The target is an Imm30 family immunity protein from the Telluria group.

Target sequence: MNTILKSKFLELTSAIKKNDLNSVGSIDAVLADIAKENDPSTVAVLLLSLDDNFDFDEGVFSIIHTAEAFDDQTYIPGFLATIPHLFQSSPRWASIVLIRILNHAGSKEALIKSLMQSPEPTKKAVEQLCNQINDQSTDFLSKTVAVLVATK

Starting minibinder sequence: SSAADVRRARILLDVLEEVFKLAPGDDSDVMRRLRSLYERLKEALREGSPALRAIIADVREVLKEFRRENFDPGNDDQN

Predicted complex (target, then binder):
């Protein structure tokens, strides 16, 4: 990750910590600069910036959109690398990210394939997240079943 | 309506869609208000309404209320 990107992620973190109406504009501007670099290593750092305690959902969702702009061969490994931490720190946004993956058949397939080869902490985090989602709504049972099999 | 407000409104529509997916059986007063605001936000975007910024502010406030009532940010019973 180059020096420009490191500086931009410091700005992103600062805007999230500030947590006020000015934060959303700052986040939007910083995300545009991060996206211009088109660096695959930013996926994991973007997802680790998600924060359940941030008051402005549109700012958090913009971070997700920026990470999702990468193809699945970049995005899915980035998600799986972060999920053990993200599930603990921000389970609500982790759930939203997983549901968005499950709602696209190609992305879901990539997730299942990568998960089968993943370390046990990653498999456990994904299993717990699927269980949390299914506890809130039965509408996702058909989509989570194949993922849960891949965690065993 | 500014370009920034248009962008924020489009993102908030996506947020609301995810909220509806995660709580599909929720017919609370707060959820009904969110569904109404979703439709108002779509209409304001389509028409370029000068009320767009005010609707954005309303969505943010009702989302905070919804999270407080249904998804307490400090709730530790969810792992």

All structures and binding outcomes here come from computed models of the complex, not from measurements.

## Variant 1: K21M

K21, on binder helix 1, only grazes target N103, S137 and F140. K21M leaves a weaker predicted binder than the starting design, which remains the parent, the best design so far. The variant cannot be placed reliably on the target, and lysine's faint contacts do not explain the loss.

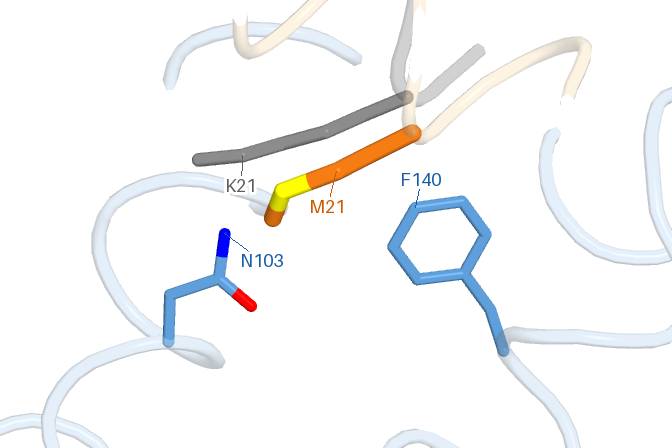
K21M is shown with the old side chain in gray, the new one in orange, and target N103 and F140 in blue. Dashes in these pictures mark polar contacts in a single prediction; the text goes by what most predictions agree on, which may be fewer bonds.

## Variant 2: R7D

R7, on binder helix 1, forms a salt bridge with target D28. For R7D, predicted affinity is sharply down, and the parent stays. No dependable binding mode emerges, probably because aspartate turns an attraction to D28 into a repulsion.

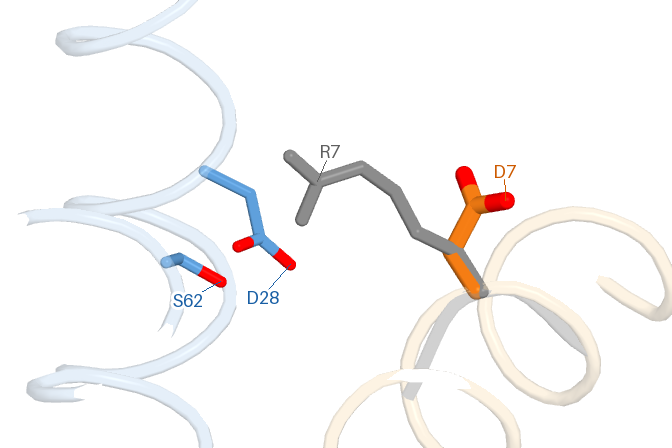
R7D is overlaid on the parent's pose beside target D28 and S62.

## Variant 3: N79E

N79 ends the binder's tail and has no lasting contact with the target. N79E is classed as about neutral for predicted affinity and is not kept. Glutamate finds no steady partner either, suggesting that this position lies outside the interface.

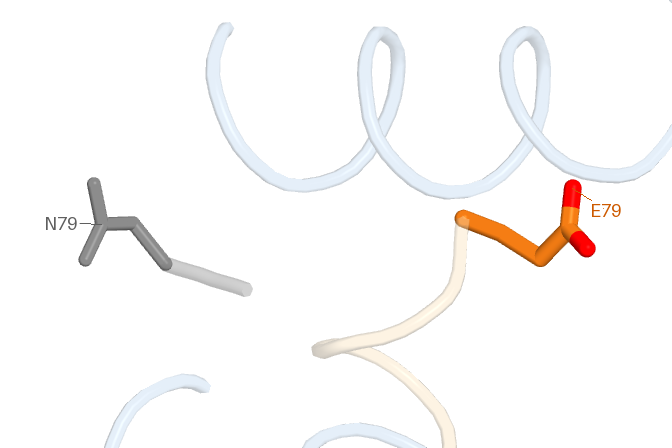
N79E is shown with no target residue close enough to draw.

## Variant 4: V15K/D72Y

V15, on binder helix 1, rests against target D57 and F61, while binder loop residue D72 has no regular partner. With V15K/D72Y introduced, predicted affinity falls steeply, so both are dropped. The pose becomes uncertain. Burying a charge beside target F61 may be costly, though neither substitution is tested alone.

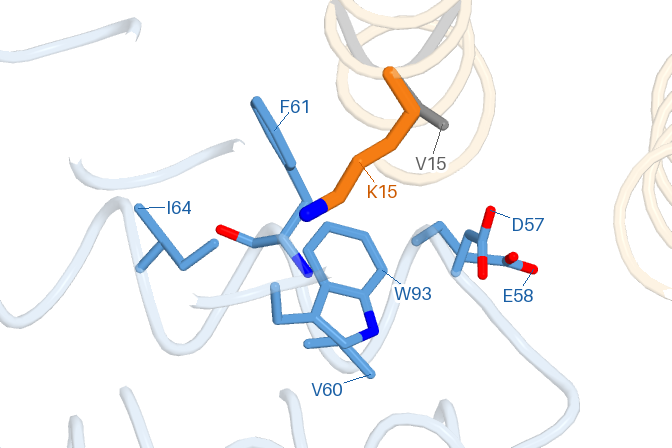
V15K is overlaid on the parent's pose near target D57, E58, F61 and W93.

## Variant 5: L22N/P73Q

L22, on binder helix 1, lies against target I96 and I99; binder loop residue P73 makes no consistent contact. L22N/P73Q yields a weaker predicted binder and is set aside. The model settles on no clear placement. Polar asparagine probably suits the two isoleucines poorly, although P73Q could contribute.

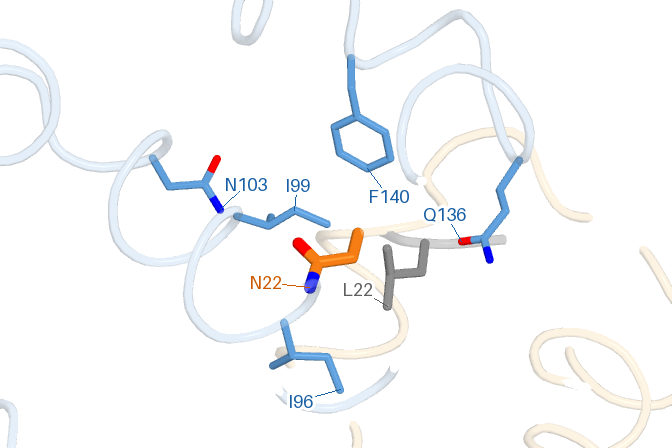
L22N is shown with target I96, I99, N103, Q136 and F140.

## Variant 6: L12I

L12, on binder helix 1, touches target E58. Computed affinity for L12I is far down, and the parent stands. The complex is no longer modelled with confidence. Isoleucine branches closer to the backbone and may fit the helix less well, but the contacts do not account for so large an effect.

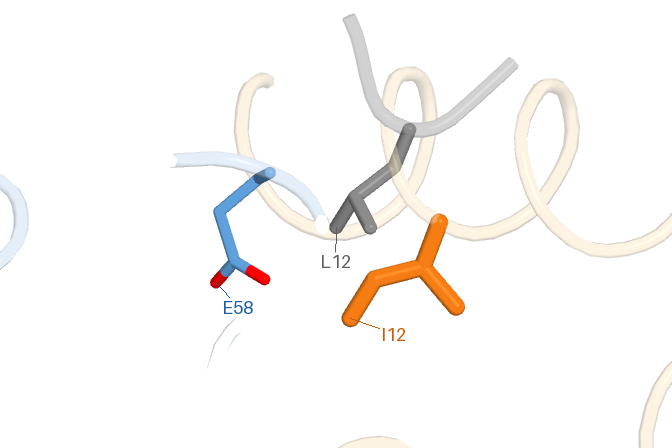
L12I is shown beside target E58.

## Variant 7: K21L

Binder K21 lightly brushes target N103, S137 and F140. K21L is predicted to be affinity-reducing and is discarded. As with methionine, the placement is unreliable. Both replacements are hydrophobic, so this peripheral position may prefer a charged or polar side chain.

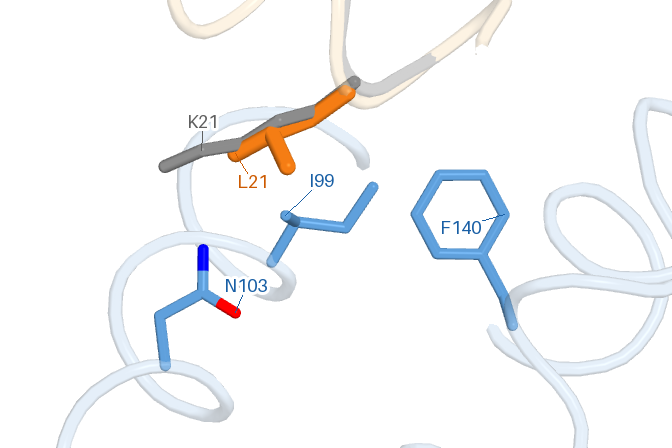
K21L is shown with target I99, N103 and F140.

## Variant 8: R7L/R8Q

On binder helix 1, R7 pairs with target D28 and R8 leans on target V24. With R7L/R8Q in place, modelled affinity drops greatly, and neither is retained. No trustworthy pose results. Losing the D28 salt bridge is a plausible cause, consistent with R7D, but the share of R8Q is unknown.

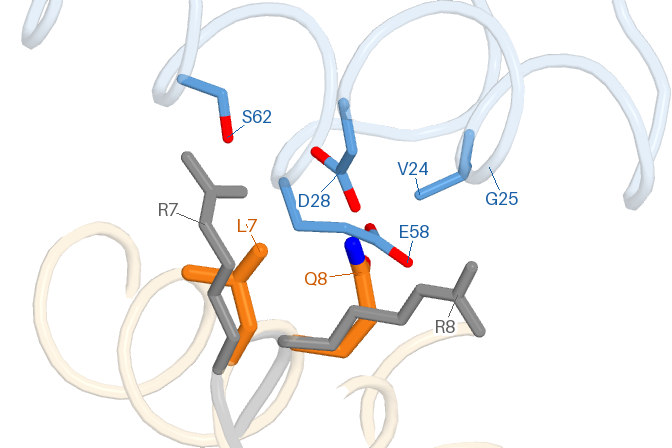
R7L/R8Q is overlaid on the parent's pose near target V24, D28, E58 and S62.

## Variant 9: E18D

E18, on binder helix 1, contacts target F61, I96 and R100, forming a salt bridge with the arginine. E18D makes a much stronger predicted binder, which becomes the parent.

Aspartate keeps the salt bridge and sits against target I96 and I99. Nearby, binder K21 now presses on target F140, and binder L22 reaches target S95 and I133. The shorter acid probably lets this end of the helix settle closer to the target's hydrophobic surface without giving up the charge pair.

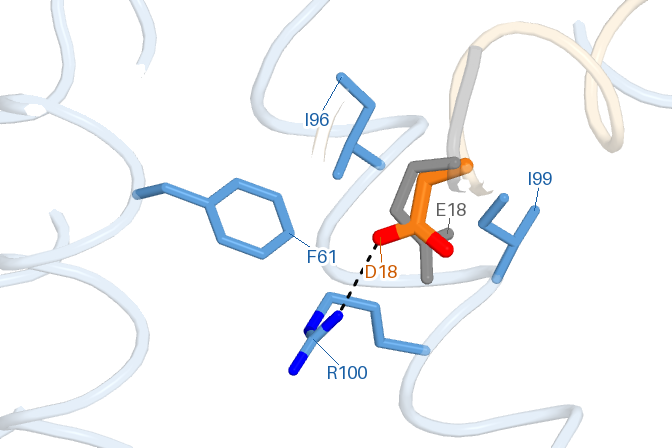
E18D is shown with target F61, I96, I99 and R100.

## Variant 10: K64Q

In the new parent, K64 on binder helix 3 lies against target D55 and forms a salt bridge with it. K64Q sends expected affinity far down and is not carried forward. The binder's placement becomes doubtful, perhaps because neutral glutamine cannot replace the charge pairing with this acidic loop.

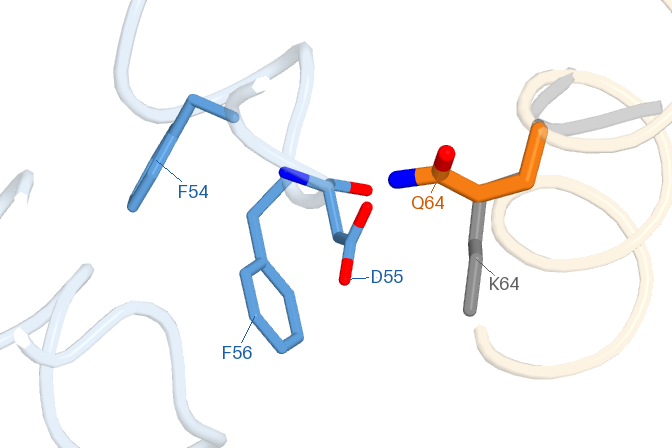
K64Q is overlaid on the parent's pose beside target F54, D55 and F56.

## Variant 11: R8Y/V15M

Binder R8 hydrogen-bonds to the backbone of target L21 and touches target V24 and E58. Binder V15 meets target D57 and F61. The prediction classes R8Y/V15M as strongly affinity-reducing, so the parent is unchanged.

Tyrosine contacts the same residues as arginine but hydrogen-bonds to target E58, and methionine lies on target E58 and F61. The pose shifts: binder I11 leaves target F61 for V24 and D28, binder D14 also loses F61, and binder D18 trades target I96 for F61. The bulky ring, the longer methionine or both may push helix 1 out of its seat.

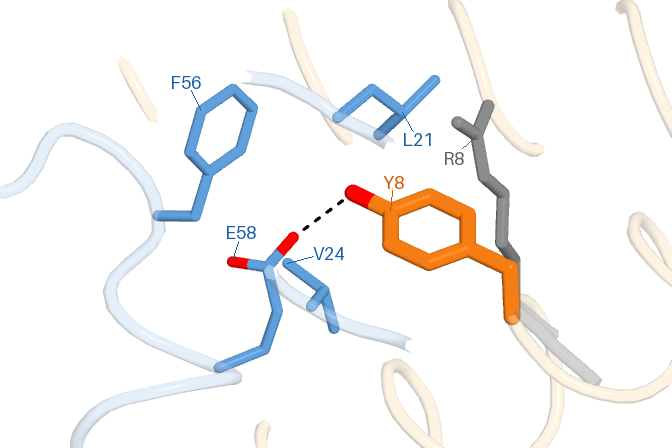
R8Y is shown near target L21, V24, F56 and E58, with the parent overlaid on the variant's pose.

## Variant 12: R67E

R67, on binder helix 3, forms salt bridges with target D55 and D57 and hydrogen bonds to the target backbone at D52 and F54. It also touches target R92 despite their like charges. With R67E introduced, predicted affinity plunges, and the parent is kept. The model finds no convincing pose. Glutamate cannot donate those hydrogen bonds and likely repels the aspartates, outweighing any attraction to R92.

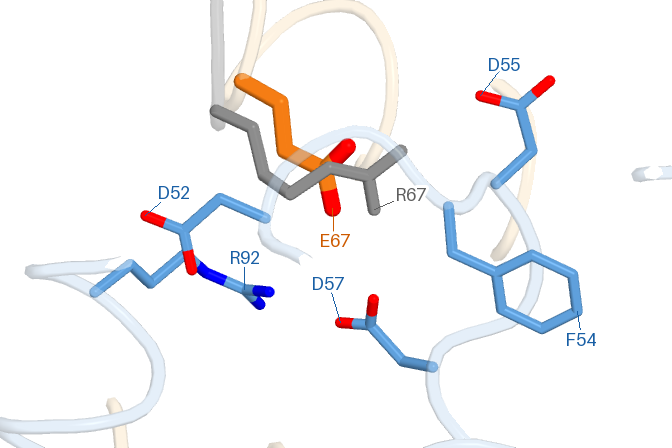
R67E is overlaid on the parent's pose among target D52, F54, D55, D57 and R92.

## Variant 13: R8S/D14E

On binder helix 1, R8 contacts target V24, E58 and the L21 backbone, while D14 rests on target F61. R8S/D14E gives a stronger predicted binder and joins E18D in the parent.

Serine touches and hydrogen-bonds to target E58. Glutamate keeps the F61 contact and adds a hydrogen bond to target H65, probably thanks to its longer reach. Binder R7 also gains close contact with target D28. Either new hydrogen bond could help, and their effects cannot be separated.

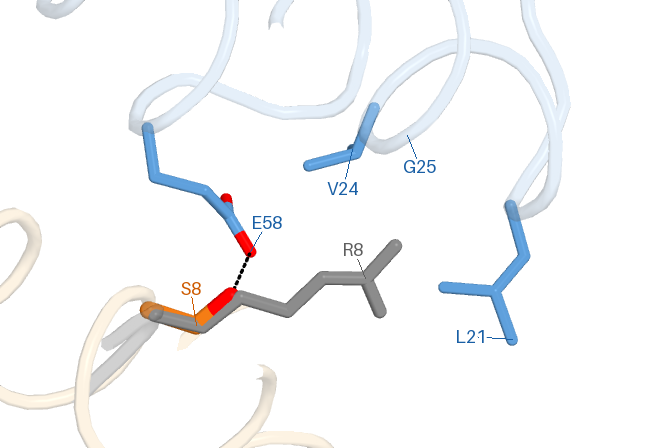
R8S is shown with target L21, V24, G25 and E58.

## Variant 14: S8K/K64R

Binder S8 hydrogen-bonds to target E58, and binder K64 sits against target D55. For S8K/K64R, computed affinity is down heavily, and the pair is rejected. The new lysine only skims target V24 and E58, the arginine scarcely meets D55, and binder R7 loses its packing against target D28. Complementary charge apparently cannot make up for a looser fit, though either substitution may dominate.

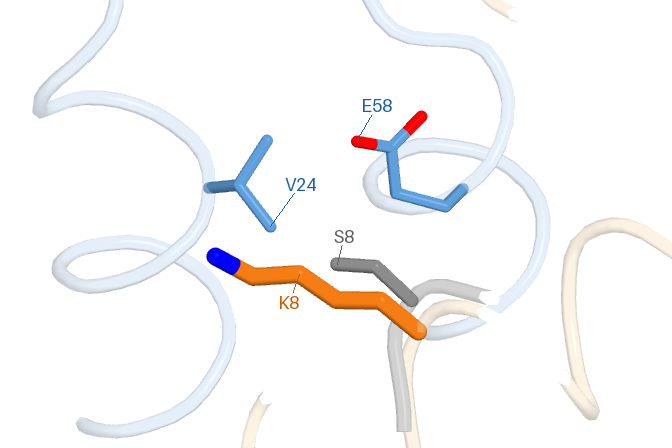
S8K is shown beside target V24 and E58.

## Variant 15: R7E/V19L

On binder helix 1, R7 holds its salt bridge with target D28, and V19 has only a glancing contact with target R92. R7E/V19L is predicted to be strongly affinity-reducing, so the parent stays. Neither new side chain engages the target steadily, and binder S8 loses its hydrogen bond to target E58. Charge reversal opposite D28 is the likelier cause, given R7D, although V19L is not tested alone.

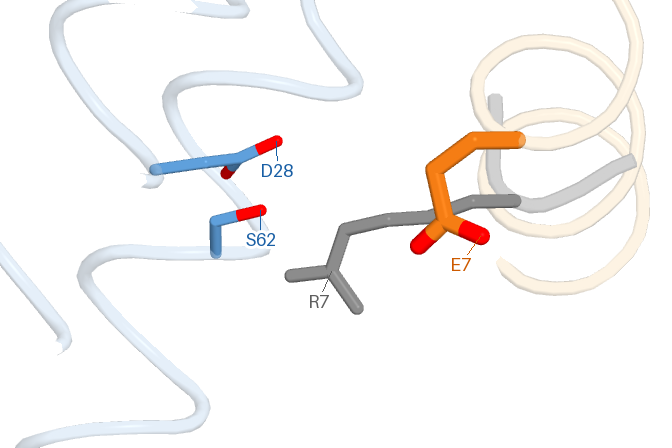
R7E is shown with target D28 and S62.

## Variant 16: I11L/F71Y

I11, on binder helix 1, lies against target E58 and F61. F71, on binder helix 3, touches target R92 in the starting design but has no stable contact in the parent. With I11L/F71Y introduced, predicted affinity rises, and both are kept.

Leucine retains the E58 and F61 contacts, and tyrosine rests against R92. Binder R7 gains a hydrogen bond to target S62, and binder V15 reaches target W93. Leucine may seat helix 1 better, and tyrosine's ring may suit the arginine's positive charge, but neither can be credited alone.

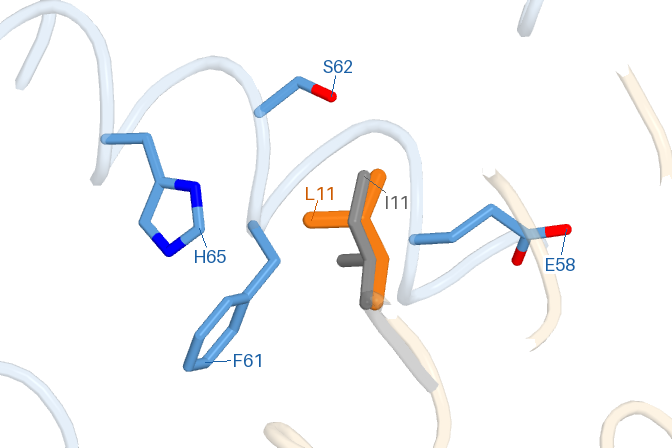
I11L is shown with target E58, F61, S62 and H65.

## Final design

The best design overall is variant 16, which carries R8S/I11L/D14E/E18D/F71Y. It is predicted to bind far better than the starting design, and its interface is modelled with confidence.

Final sequence: SSAADVRSARLLLEVLEDVFKLAPGDDSDVMRRLRSLYERLKEALREGSPALRAIIADVREVLKEFRRENYDPGNDDQN

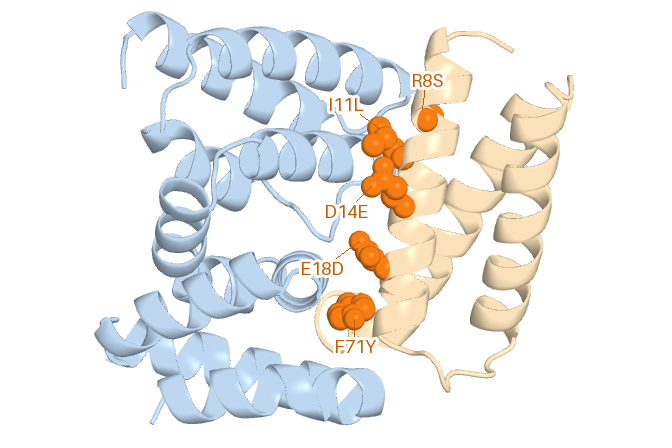
The final complex is shown with the target in pale blue, the binder in pale orange and the substituted side chains as orange spheres.

## What this target wants

The predictions favor positive side chains opposite the target's acids: binder R7 at target D28, binder K64 at target D55, and binder R67 at target D55 and D57. Binder R60 also pairs with target E58, though it is never varied.

Along binder helix 1, they favor aliphatic L11, L12 and V15 across the target surface around E58 and F61, and L22 on target I96, I99 and I133. A short acid at binder position 18, facing target R100, gives the clearest single gain. Binder S8 and E14, which hydrogen-bond to the target, are supported only as a pair, as are binder L11 and Y71.

The models argue against reversing the charge at binder positions 7 or 67, replacing K64 with glutamine, making position 21 hydrophobic, or putting isoleucine at 12. Less directly, paired substitutions disfavor tyrosine or lysine at 8, longer side chains at 15 and a polar residue at 22.